User: The target is PTS glucose transporter subunit IIA from Coriobacteriales: MGLLQKVLGPRVEVPADLEVDAAPGQVLAPVGGRAVPLSEVPDPVLATGGLGAGIAIEPDGDTVFSPVDGVVTVTAGTRHAIGVTDEKGADVLVHIGVDTVSLRGSGFTYFVRKGDRVRAGQALMSFDPGLIRKSGLDSHVVVVVTNTEDLAAVTPVVPGMLDAGDLAIAIEY

The starting minibinder is: MSEEARRRALRRVADILDRSTESTPDYVAMLAQAAVERPGDRERFRRQARRVARVHPEAERYAESILAEV

Reply: All structures and effects on binding here come from a prediction model, so they are plausible guesses rather than measurements.

User: What does R to K at position 44, in the binder's third helix, do?

Reply: Predicted affinity is about the same. Like arginine, lysine lies against the target's D150 and forms a salt bridge with it, so either positive side chain seems to serve. The starting design stays.

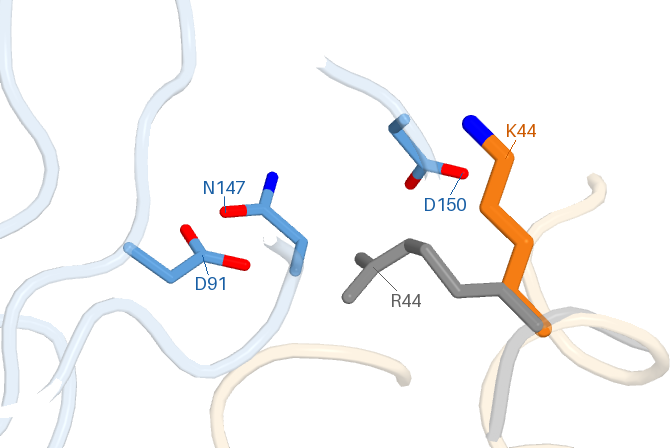
R to K at position 44, with the old side chain in gray, the new in orange, and target D91, N147 and D150 in blue. In every panel, a dashed line is a polar contact in that particular model; the text counts only contacts that most of the models share.

User: What about E to I at position 22, in the loop before the second helix?

Reply: Predicted affinity falls sharply, so E22 stays. Glutamate only grazes the target's V101, and isoleucine only grazes D99 and V101. Such faint contacts don't explain the drop.

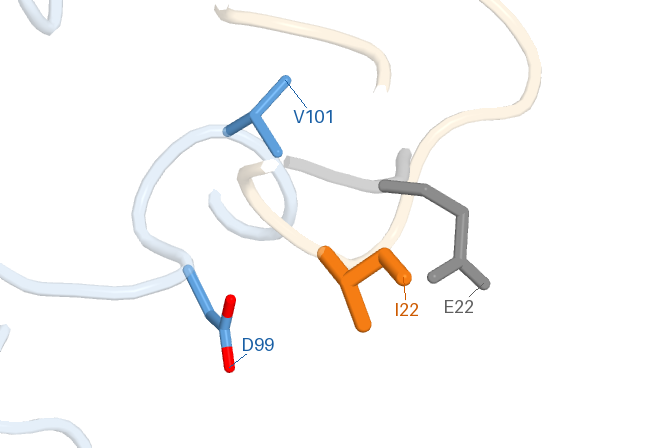
E to I at position 22, with target D99 and V101.

User: And A to Y at position 34, in the second helix?

Reply: Predicted affinity rises, making this the best design so far. Alanine hardly reaches the target's T73, V74 and D91. Tyrosine rests against these and T146, and hydrogen bonds to the backbone of V92. The binder's M30 also gains contact with target H80 and H95. The larger side chain probably helps by filling space while offering a polar group to the strand.

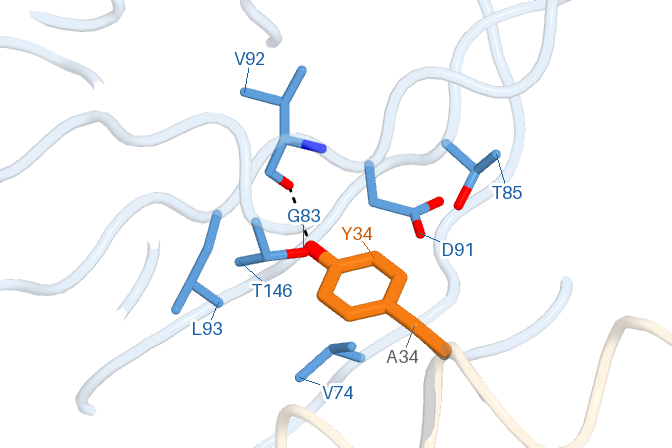
A to Y at position 34, with target residues including V74, D91, V92 and T146.

User: With Y34 in place, how does R to H at position 47 fare?

Reply: It ranks about level and is not kept. In the third helix, arginine forms salt bridges with the target's E149 and D150, whereas the shorter, mostly neutral histidine just brushes E149. Those bridges appear dispensable.

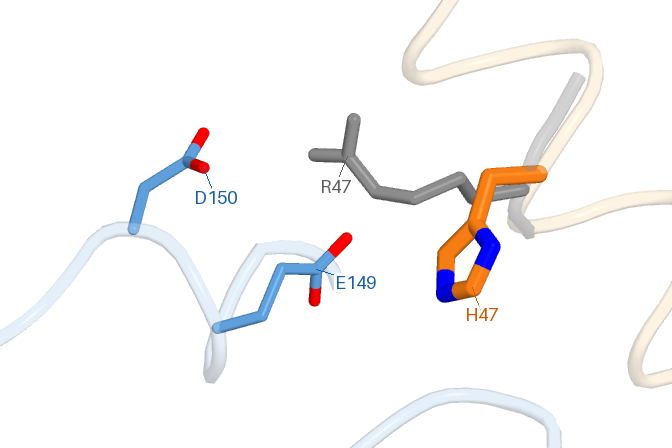
R to H at position 47, with target E149 and D150.

User: What happens with Y to K at position 27, in the second helix?

Reply: Predicted affinity is far lower, so Y27 stays. Tyrosine hydrogen bonds to the target's D43 and nestles against D43, V45, L46, L51 and H95. Lysine makes a salt bridge with D43 but keeps only the packing with V45 and L51, and the binder's M30 loses target H80 and H95. A charged chain is probably a poor substitute for a ring in this largely hydrophobic patch.

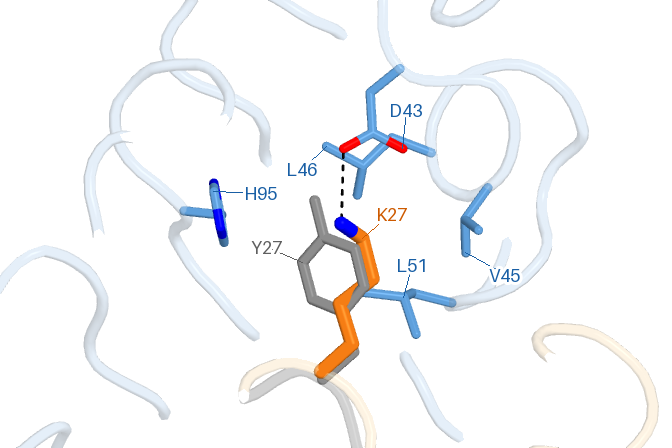
Y to K at position 27, with target D43, V45, L46, L51 and H95.

User: How about Q to Y at position 33, in the same helix?

Reply: This variant ranks lower and is set aside. Both residues touch the target's V74 and hydrogen bond to the T75 backbone, but tyrosine lacks glutamine's hydrogen bond to K114. The binder's Y34 also loses its hold on target T73 and V92, so the bulky ring may unsettle its neighbor.

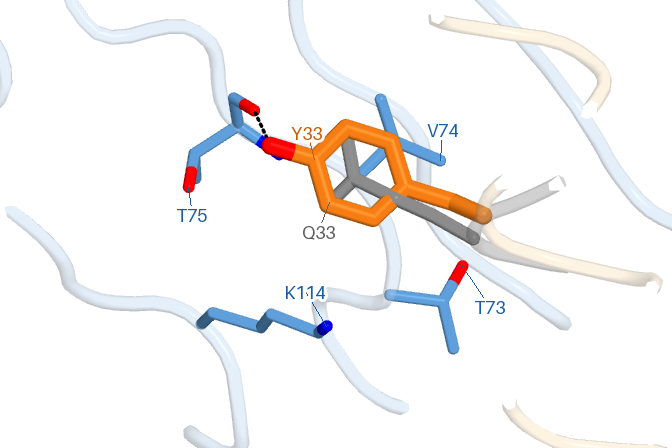
Q to Y at position 33, with target T73, V74, T75 and K114.

User: And S to K at position 20, in the loop?

Reply: Predicted affinity falls, and S20 remains. Either residue merely skims the target's V101. Farther off, the binder's Y34 loses target T73 and V92, and the binder's D41 nears the like-charged D91 and D150 of the target. A shifted fit may be responsible.

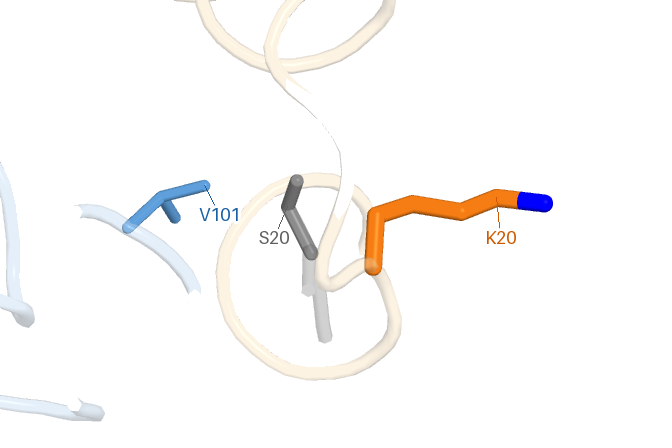
S to K at position 20, with target V101.

User: What does S to L at position 23, where the second helix begins, do?

Reply: The variant ranks far lower, so serine stays. S23 hydrogen bonds to the target's D99, while leucine cannot and finds no lasting contact. This suggests that the spot suits a small polar side chain.

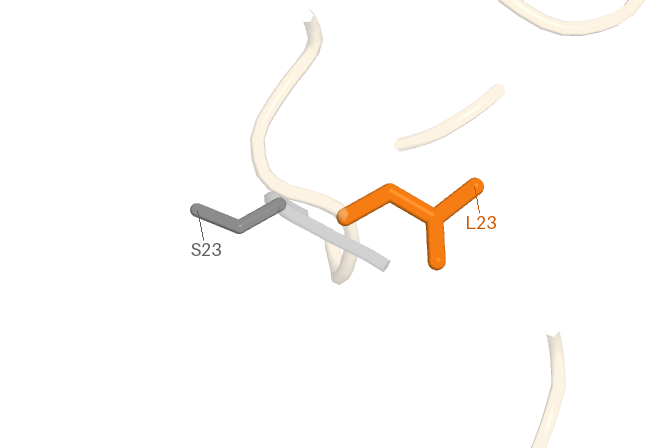
S to L at position 23, with the old binder laid onto the new pose and no target residue near enough to draw.

User: What about Y to N at position 34?

Reply: Predicted affinity is essentially unchanged, and Y34 is retained. Asparagine gives up the ring's packing and its hydrogen bond to the target's V92 backbone, but forms one with D91. A polar contact can apparently make up for lost bulk, so filling space is not the only option here.

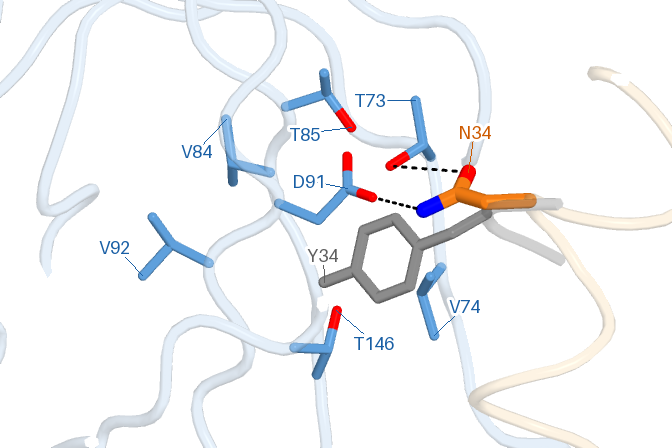
Y to N at position 34, with target residues including T73, V74, D91 and V92.

User: How does L to R at position 17, in the first helix, fare?

Reply: It ranks about the same, so L17 stays. Leucine lightly touches the target's T75 and G77, while arginine lies more closely along A76 and G77. The added contact with this loop brings no evident benefit.

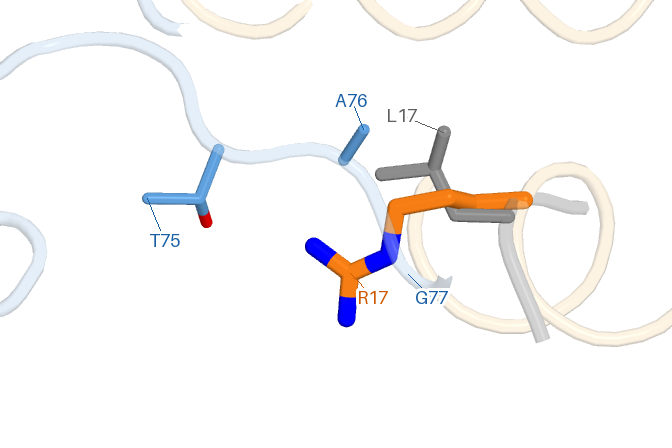
L to R at position 17, with target T75, A76 and G77.

User: And M to F at position 30, in the second helix?

Reply: Predicted affinity is higher, and this becomes the best design so far. Methionine contacts the target's V74, H80, A81, L93 and H95. Phenylalanine keeps V74, A81 and L93 and exchanges the histidines for A76. A rigid ring plausibly fits this nonpolar surface better than a flexible chain.

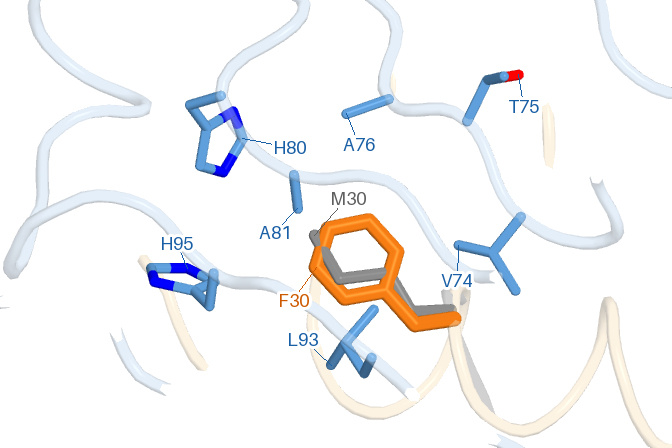
M to F at position 30, with target residues including V74, A76, A81 and L93.

User: With F30 and Y34 carried forward, what does Y to F at position 27 do?

Reply: Predicted affinity holds roughly steady, and Y27 is kept. Phenylalanine loses the hydrogen bond to the target's D43 and the contact with H95, yet still sits against D43, V45, L46 and L51. Together with the lysine variant, this suggests that the ring matters more than the hydroxyl.

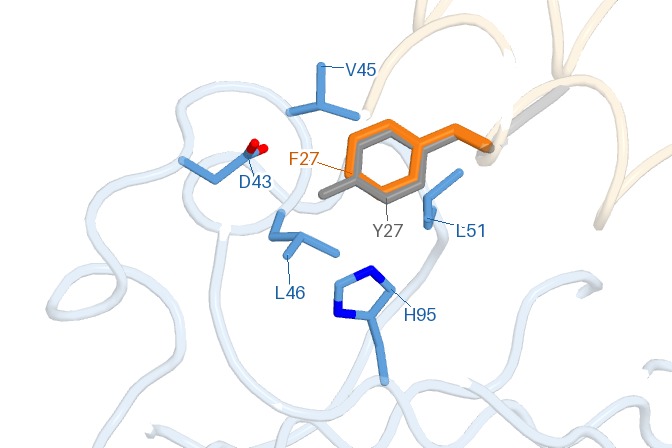
Y to F at position 27, with target D43, V45, L46, L51 and H95.

User: What about T to L at position 21, in the loop?

Reply: Predicted affinity is lower, so T21 stays. Threonine grazes the target's V101 and R104, and leucine adds only a faint touch of S102. The cost may arise elsewhere, since the binder's Y34 loses target T73 and V92, and its R38 loses a hydrogen bond to the target's G89 backbone.

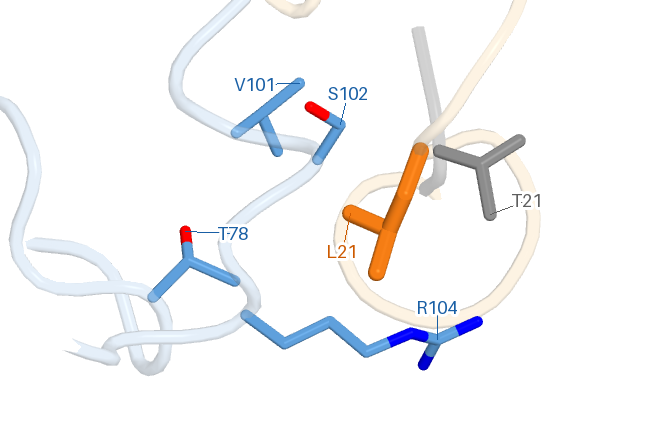
T to L at position 21, with target T78, V101, S102 and R104.

User: And Y to L at position 34?

Reply: This mutation ranks lower and is dropped. Leucine still meets the target's V74 and D91, but loses T73, T146 and the hydrogen bonds that tyrosine now makes to the V92 and L93 backbone. Tyrosine and asparagine both hydrogen bond here, while alanine and leucine do not, so a polar group seems important.

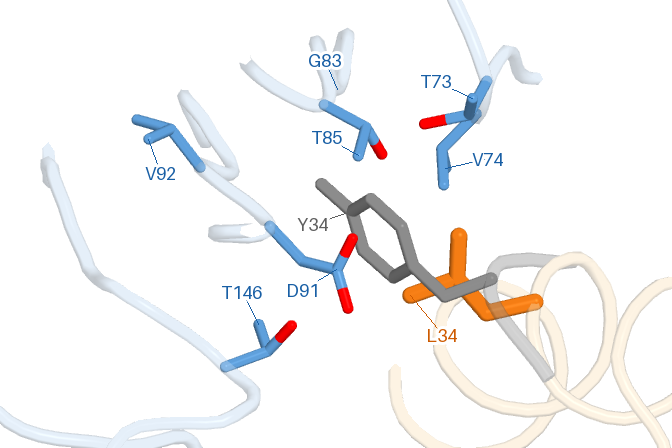
Y to L at position 34, with target residues including T73, V74, D91, V92 and T146.

User: What happens with P to A at position 25, early in the second helix?

Reply: Predicted affinity falls steeply, and P25 stays. Neither residue is in regular contact with the target. The binder's R38, R47 and R51 lose contacts with target G89, D150 and G50, respectively. Proline may help set the start of the helix, but the contacts alone don't explain so large a drop.

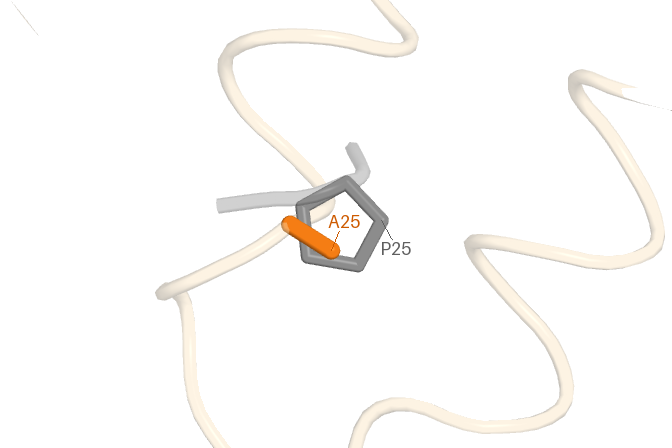
P to A at position 25, with no target residue near enough to draw.

User: Which design is best overall?

Reply: The one combining A to Y at position 34 with M to F at position 30. It ranks far higher than the start, and its interface is predicted with confidence. Its sequence is: MSEEARRRALRRVADILDRSTESTPDYVAFLAQYAVERPGDRERFRRQARRVARVHPEAERYAESILAEV

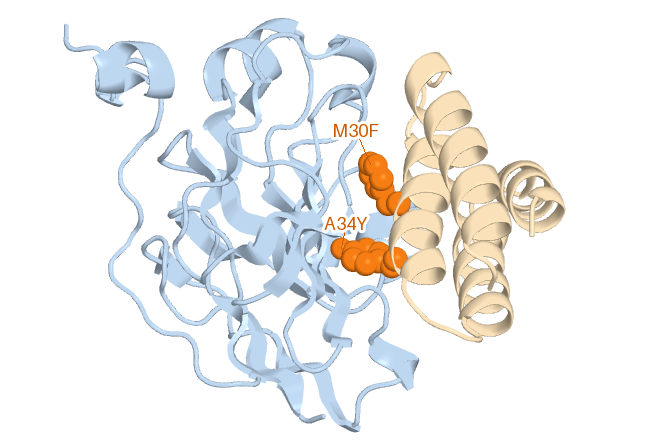
The final complex, with the target in pale blue, the binder in pale orange, and side chains that differ from the start as orange spheres.

User: What does this target want from a binder?

Reply: The predictions favor an interface carried by the binder's second helix. They prefer an aromatic ring at position 27, against the target's V45, L46 and L51, and phenylalanine at 30, against V74, A76, A81 and L93. Position 34 does best with a hydrogen-bonding side chain, tyrosine or asparagine, near target D91 and V92. Serine suits 23, facing target D99, and glutamine suits 33, reaching target T75 and K114.

In the binder's third helix, lysine at 44 and histidine at 47 are each tolerated, as is arginine at 17 in the first.

The predictions argue against lysine at 27, leucine at 23 or 34, and tyrosine at 33. They also favor leaving the binder's S20, T21, E22 and P25 alone, since the mutation tried at each lowers predicted affinity even though these residues have little or no contact with the target.